Target, the BRCT domain of mouse BRCA1-associated RING domain protein 1: LLPKLFDGCYFFLGGNFKHHPRDDLLKLIAAAGGKVLSRKPKPDSDVTQTINTVAYHAKPESDQRFCTQYIVYEDLFNCHPERVRQGKVWMAPSTWLISCIMAFELLPLDS

Starting design, a minibinder of 91 residues: MSAEEREMRLIGGKLFVRSIQKAFKSGELTSPALLKLALSIVRRYKRILTVMEEEFEEEFDDDDFEDREEIKKILKKLNEVEKKLEAAIKQ

Structure prediction before any mutation:
């Protein structure tokens, strides 16, 4: 029995979601075993630094293995953000989140 | 494929179909670059759901009937969206 897809991962939904309702995204994250942050994670904050989980489904050589916090913003089509990670915190488009679910794979953000 | 994996893919597929249909309705899908990106995602999700549908056809379990019908509905909508995107790209 394998851990759920987002085991070890933390998510914050940032910004406006006019096409991907926040409630639907929250249900998706929960069903996949992810945890939801109540505040936007800042790379330098003590709260962000105290989260030291391992993302079970991350590729062994990916920084996503130990950098496990995601700020999710709405982007339906572009999976390649200009600014991907600061410290333990990723910027990830909502289409990346859905694509992970559809593939049942923690898709890399840094390749 | 586990029942949990199937449930998550159904949720993801429904969410995607809703959002792309809304984007069409609002007129937000007009640039060739956005149309091509949307089309590639539709095709990828169709492949994933087709494999999932084939796995259901090999298992005759009455408890899965609603999930099988939901996959068919999502695929039908994805096919419709694909045709619209292809037409829009051709001009």
């Amino acid at each position: 029995l394998l851990p759920k897809l987002f085991d070890g991962c933390y998510f914050f939904l940032g910004g406006n979601f006019k096409h991907h309702p926040r409630d639907d995204l929250l249900k998706l994250i929960a069903a996949a075993g992810g945890k939801v942050l109540s505040r936007k994670p800042k790379p330098d904050s003590d709260v962000t630094q105290t989260i030291n989980t391992v993302a079970y489904h991350a590729k062994p050589e990916s920084d996503q293995r130990f950098c496990t916090q995601y700020i999710v913003y709405e982007d339906l089509f572009n999976c390649h953000p200009e600014r991907v990670r600061q410290g333990k915190v990723w910027m990830a488009p909502s289409t990346w989140l859905i694509s992970c679910i559809m593939a049942f794979e923690l898709l890399p953000l840094d390749s | 494929m586990s029942a949990e994996e199937r449930e998550m893919r159904l949720i993801g597929g429904k969410l995607f179909v809703r959002s792309i249909q809304k984007a069409f309705k609002s007129g937000e899908l007009t640039s060739p670059a956005l149309l091509k990106l949307a089309l590639s995602i539709v095709r990828r999700y169709k492949r994933i759901l087709t494999v999932m549908e084939e796995e259901f056809e090999e298992e005759f379990d009455d408890d899965d009937f609603e999930d099988r019908e939901e996959i068919k509905k999502i695929l039908k909508k994805l096919n419709e969206v694909e045709k619209k995107l292809e037409a829009a790209i051709k001009q």

The site combines a hydrophobic surface, formed by target L28, A31, A32, I98, I101, M102 and F104, with a polar stretch at K18, H19, H20 and D24 and a loop bearing F77. Helix 1 of the binder spans the hydrophobic and polar regions, while the following loop and helix 2 gather around target F77. Helix 2 also reaches target S99 and M102. Every structure and binding outcome described here comes from computation, not experiment. Each candidate is made from and compared with the reference, the best design so far, which is initially the starting design.

The first candidate, M8R, is predicted to bind far worse. In helix 1, M8 lies against target A31, A32, I101 and F104, all nonpolar. With arginine there, the binder can no longer be placed reliably, probably because this patch offers nothing to compensate for burying a charge.

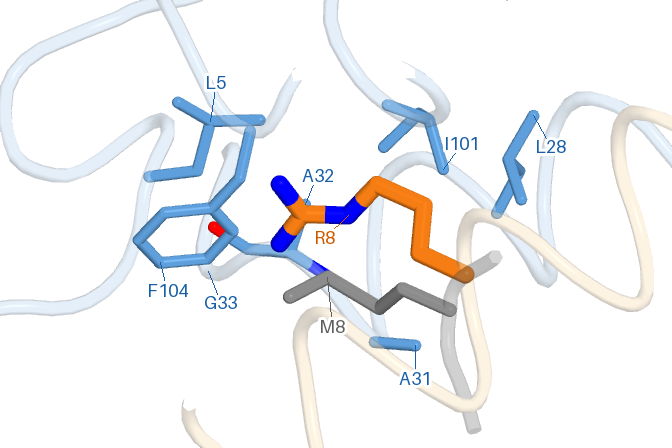
M8R, laid onto the earlier design's pose, with the old side chain in gray, the new one in orange and target residues including A31, A32, I101 and F104 in blue. Dashes in these pictures mark polar contacts in a single prediction; only those that persist from model to model count as bonds in the text.

R44A brings a large predicted loss. The arginine, in helix 2, donates a hydrogen bond to target S99, which alanine cannot do, and the candidate has no dependable binding mode. The lost bond may contribute, although it hardly explains an effect of this size by itself.

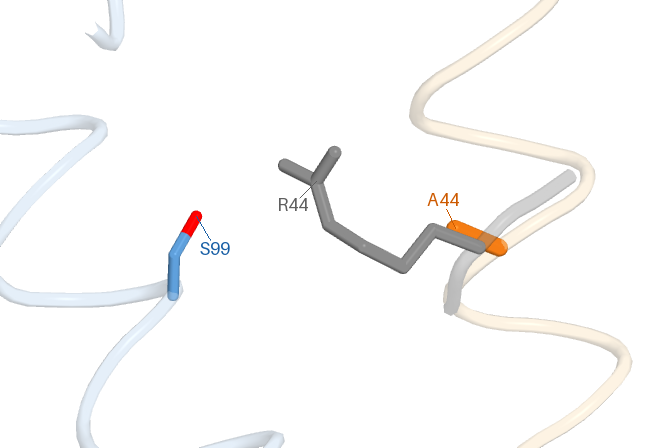
R44A beside target S99.

With L15S, predicted binding is sharply reduced. L15 extends from helix 1 to target H20, D24 and I98, where the polar and hydrophobic regions meet. Serine leaves the binder's placement uncertain, presumably because it is too small and polar to fill that space.

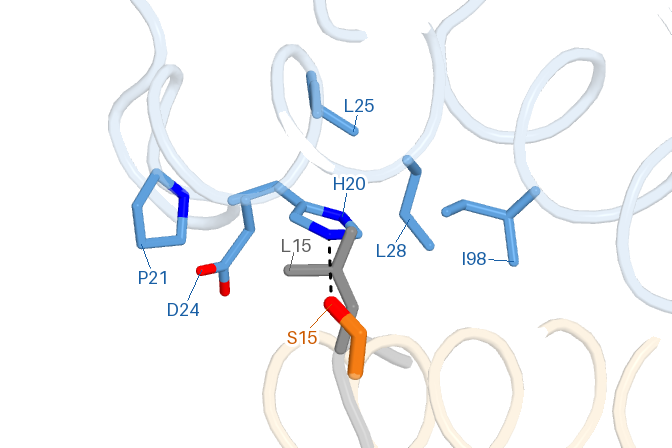
L15S among target H20, D24, L28 and I98.

G12A comes out far ahead in the prediction and becomes the reference. The glycine in helix 1 only grazes target L28, I98 and M102, whereas the alanine methyl group settles against L28 and I101. Binder I48 also gains contact with target A103. The methyl probably fills a small hydrophobic gap, and alanine's greater helix propensity may steady the backbone as well.

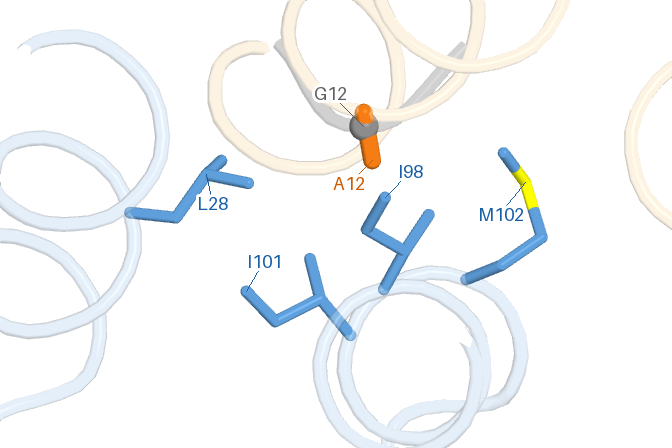
G12A facing target L28, I98, I101 and M102.

S19T+L29K underperforms heavily in silico. In helix 1, T19 keeps the serine's hydrogen bond to target H20 but rests on target L76 and T95 instead of H19. In the binder's loop, K29 gives up the leucine's contact with target F77. The whole binder shifts: its E7 gains a salt bridge to target K27, while its E5 and R9 leave target F104 and M102, respectively. Either the added branch at 19 or the lost hydrophobic contact at 29 could be responsible.

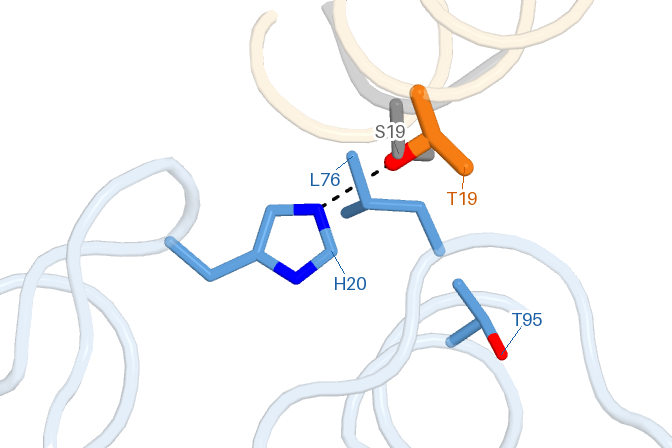
S19T with target H20, L76 and T95, the old binder laid onto the new pose.

L15Y is predicted to bind much worse. Tyrosine retains the leucine's contacts with target H20, D24 and I98 and adds P21 and L25, and further contacts appear along helix 1. These gains do not explain the result. One possibility is that the large, rigid ring fits only with strain.

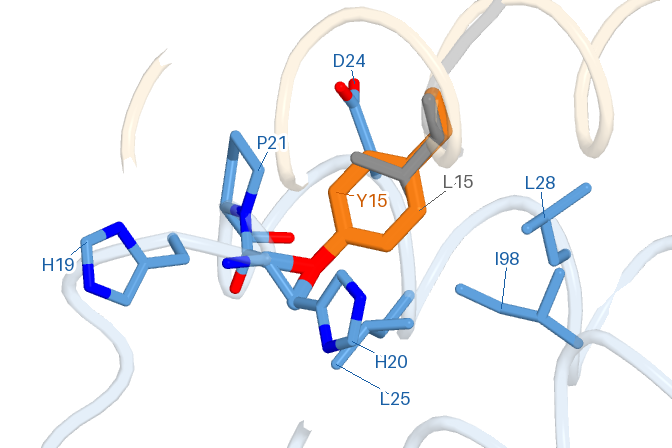
L15Y among target H20, P21, D24, L25 and I98.

M8A gives a predicted gain and joins G12A in the reference. The methionine rests on target A31 and A32, while alanine only brushes target L28, A31 and I101. A turn along the helix, however, binder A12 now reaches target M102. A smaller side chain may let helix 1 seat more comfortably, which would also fit the poor showing of the long, charged arginine here.

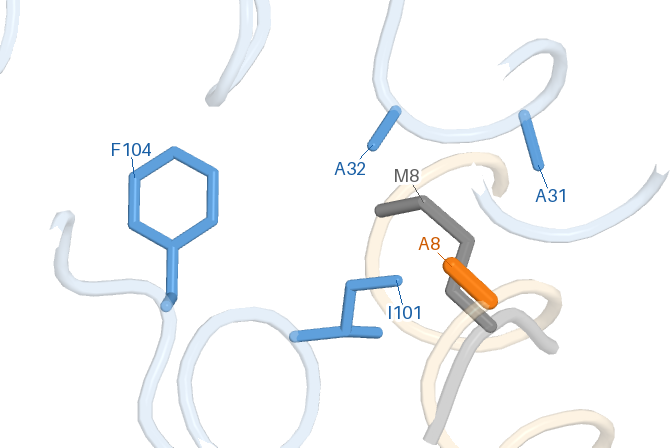
M8A opposite target A31, A32, I101 and F104.

A23L+I48M falls far behind in the prediction. In the reference, A23 of helix 1 makes only glancing contact with target H19 and L76, and I48 of helix 2 lies against target M102 and A103. The candidate yields no trustworthy complex. Crowding by the leucine and a poorer fit of the flexible methionine are both plausible, and the pair does not distinguish them.

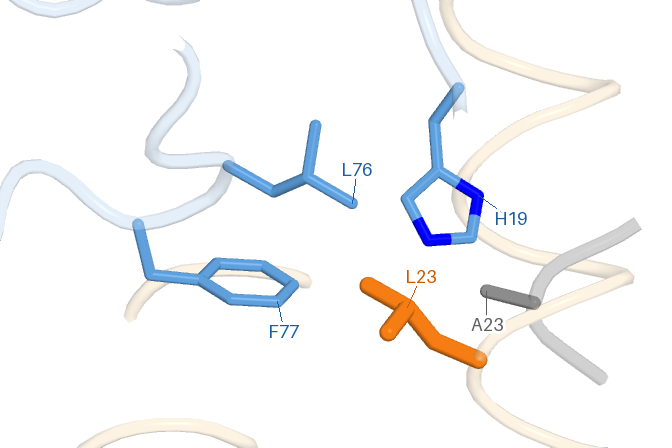
A23L near target H19, L76 and F77.

Predicted binding is improved by E4A+L15I, and both mutations pass into the reference alongside M8A and G12A. Near the start of helix 1, A4 forfeits the glutamate's salt bridge to target K4. I15 stays against target H20 and D24 but trades I98 for L28. Elsewhere, binder A8 closes on target A31, and binder I48 loses target A103. Isoleucine may suit the space better while keeping leucine's size and nonpolar character, but neither mutation can be credited alone.

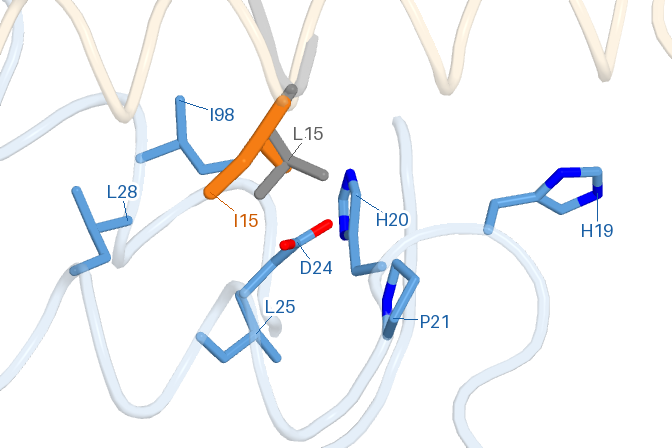
L15I among target H20, D24, L28 and I98.

E5L+S19H, both in helix 1, produces a large predicted loss. The new leucine touches target F104, as the glutamate does. The new histidine preserves the hydrogen bond to target H20 and lies against target H19, H20 and L76. Although some contacts form elsewhere, binder E28 loses its salt bridge to target K18, and binder A8 leaves target A31. The bulkier residue at 19 may disturb the polar region, though its effect is not isolated.

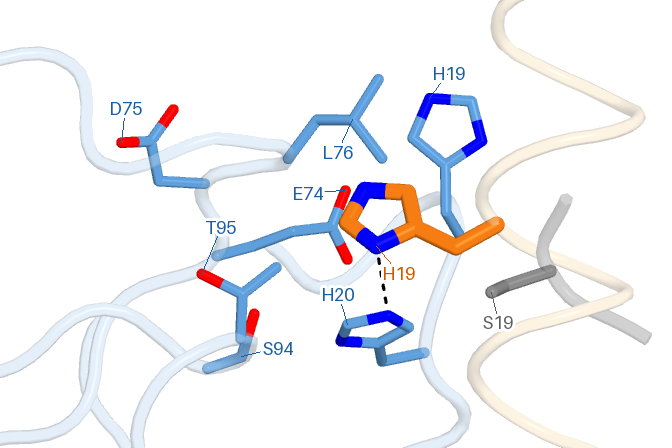
Binder mutation S19H with target H19, H20, L76 and T95.

V51G+K90A leaves predicted binding essentially unchanged, and the reference stands. Position 51 in helix 2 and position 90 in helix 3 make no persistent contact with the target before or after mutation, which probably explains their tolerance.

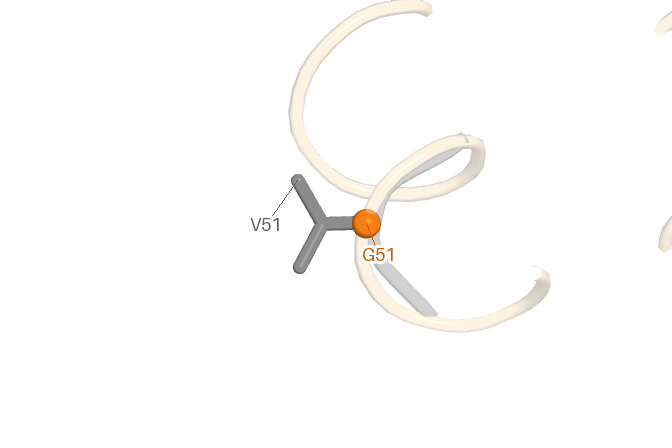
V51G, with no target residue close enough to be drawn.

I15R underperforms by a wide margin in silico. The isoleucine nestles against target H20, D24 and L28, and with arginine no reliable pose emerges. Pairing with target D24 might seem attractive, but binder R18 already forms that salt bridge. Together with the serine and tyrosine results, this suggests that position 15 needs a nonpolar side chain of medium size.

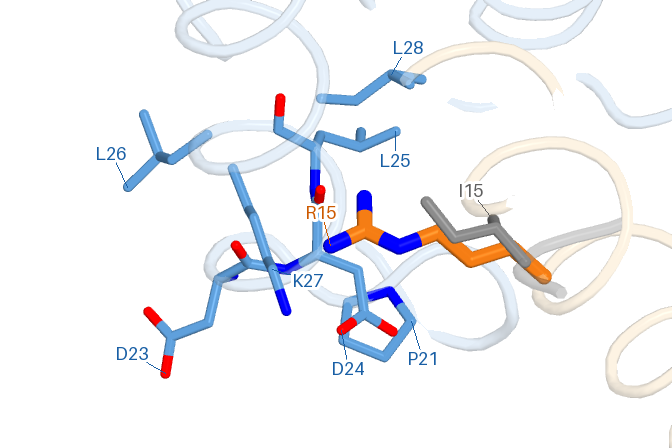
I15R, laid onto the earlier design's pose, near target D23, D24, K27 and L28.

I48V comes out about level in the prediction and is not carried forward. Valine maintains the contact from helix 2 to target M102. Binder R9 gains a hydrogen bond to the backbone of target I101, while binder A12 loses touch with target M102. The shorter branched side chain appears to reach far enough.

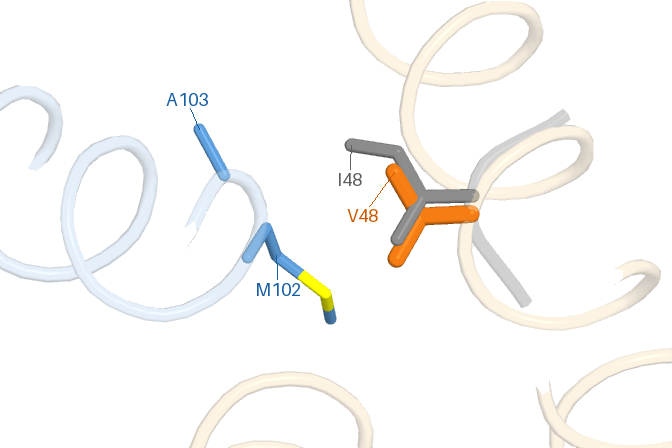
I48V beside target M102 and A103.

For L49N, predicted binding is greatly reduced. L49 in helix 2 presses against target M102, which the asparagine scarcely reaches. The two side chains are broadly similar in shape, so the likely cause is a polar amide where the methionine favors a hydrophobic neighbor.

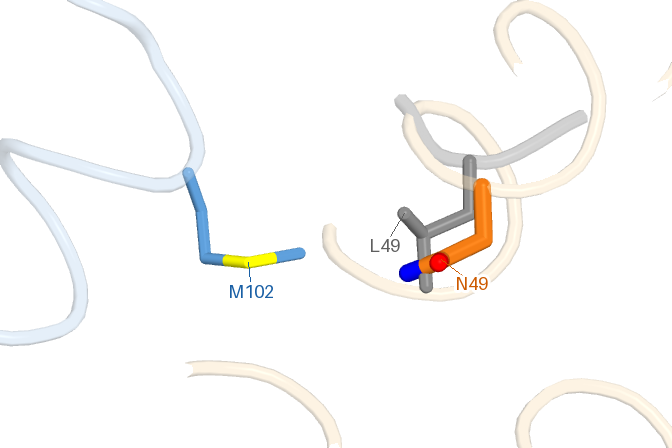
L49N beside target M102.

L49M is predicted to bind about as well as the reference, which keeps its leucine. Methionine preserves the contact with target M102, and binder R9 again gains a hydrogen bond to the backbone of target I101. Set against asparagine, this suggests that hydrophobicity matters more here than exact shape.

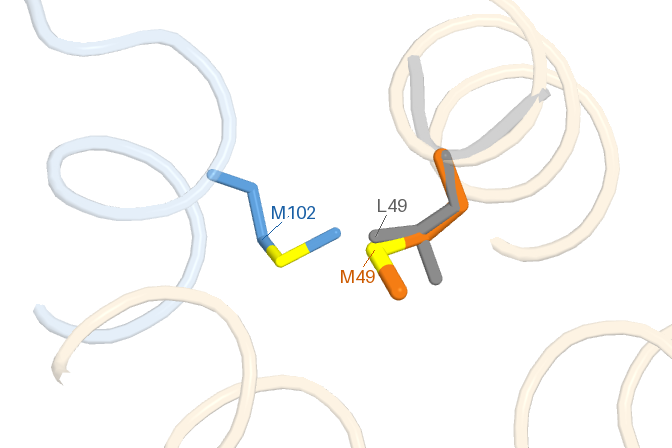
L49M beside target M102.

I48T shows no appreciable predicted gain or loss and is not retained. Threonine still meets target M102, with the same changes at binder R9 and A12 that accompany valine. Position 48 thus accepts a hydroxyl group, perhaps because threonine shares the β-branched shape of isoleucine and valine and can still offer a methyl group.

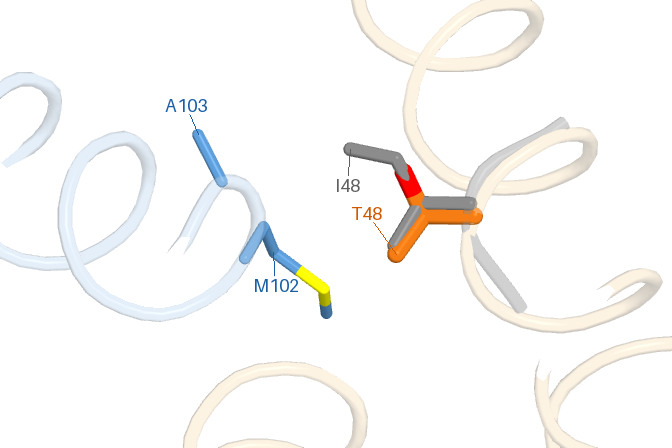
I48T beside target M102 and A103.

With E5Y, predicted binding is about the same, so the reference stays. Like glutamate, the tyrosine in helix 1 touches target F104, but it also reaches target L5, A32 and I101 and forms a hydrogen bond to the I101 backbone. Binder I15 moves from target L28 to I98, and binder I48 regains target A103. Meanwhile, binder A8 and A12 lose target A31 and M102, respectively. The gains and losses may simply cancel.

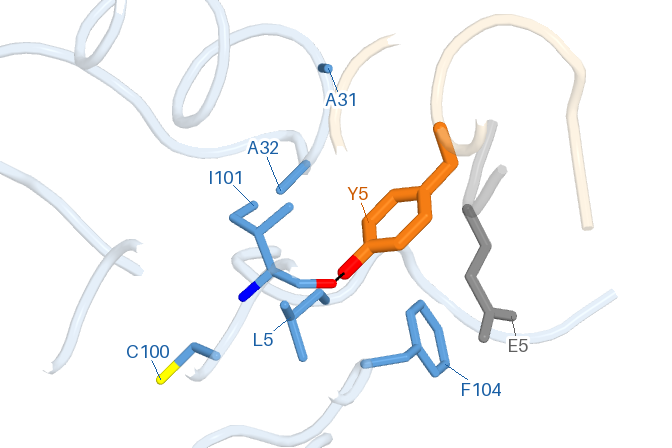
E5Y among target L5, A32, I101 and F104.

The best design overall is E4A+M8A+G12A+L15I, which is predicted to bind far better than the starting design.

Its sequence: MSAAEREARLIAGKIFVRSIQKAFKSGELTSPALLKLALSIVRRYKRILTVMEEEFEEEFDDDDFEDREEIKKILKKLNEVEKKLEAAIKQ

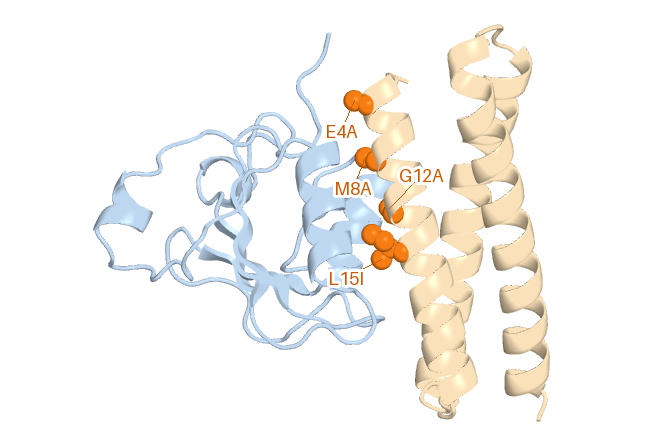
The whole final complex, with the target in pale blue, the binder in pale orange and the side chains that differ from the start as orange spheres.

Against this target, the predictions favor a helix 1 that presents compact, nonpolar side chains to the surface around target L28, A31 and I101. Alanine is preferred to glycine at binder position 12 and, with A12 present, to methionine at 8. Position 15 suits a medium aliphatic residue, isoleucine or leucine. The modelled interface then turns polar: binder R18 pairs with target D24, binder S19 bonds to target H20, and binder K22 and E28 engage target K18 and H19. The salt bridge to target K4 appears dispensable.

Further along the binder, L29, L37, A38 and I41 surround target F77, while Y45, I48 and L49 cover target M102, with Y45 also bonding to target S99. Position 49 favors a hydrophobic residue such as leucine or methionine, whereas 48 accepts isoleucine, valine or threonine. Binder R44 is worth keeping, given the large predicted loss with alanine, although it is not among the final design's steady contacts.

The predictions disfavor arginine at binder position 8, serine, tyrosine or arginine at 15, and asparagine at 49. Larger residues at 19 or 23, lysine at 29, methionine at 48 and leucine at 5 are suspect only as members of unfavorable pairs. Added contacts are no guarantee of a predicted gain, as the tyrosines at 5 and 15 show. On this surface, the predictions favor a close fit over added bulk.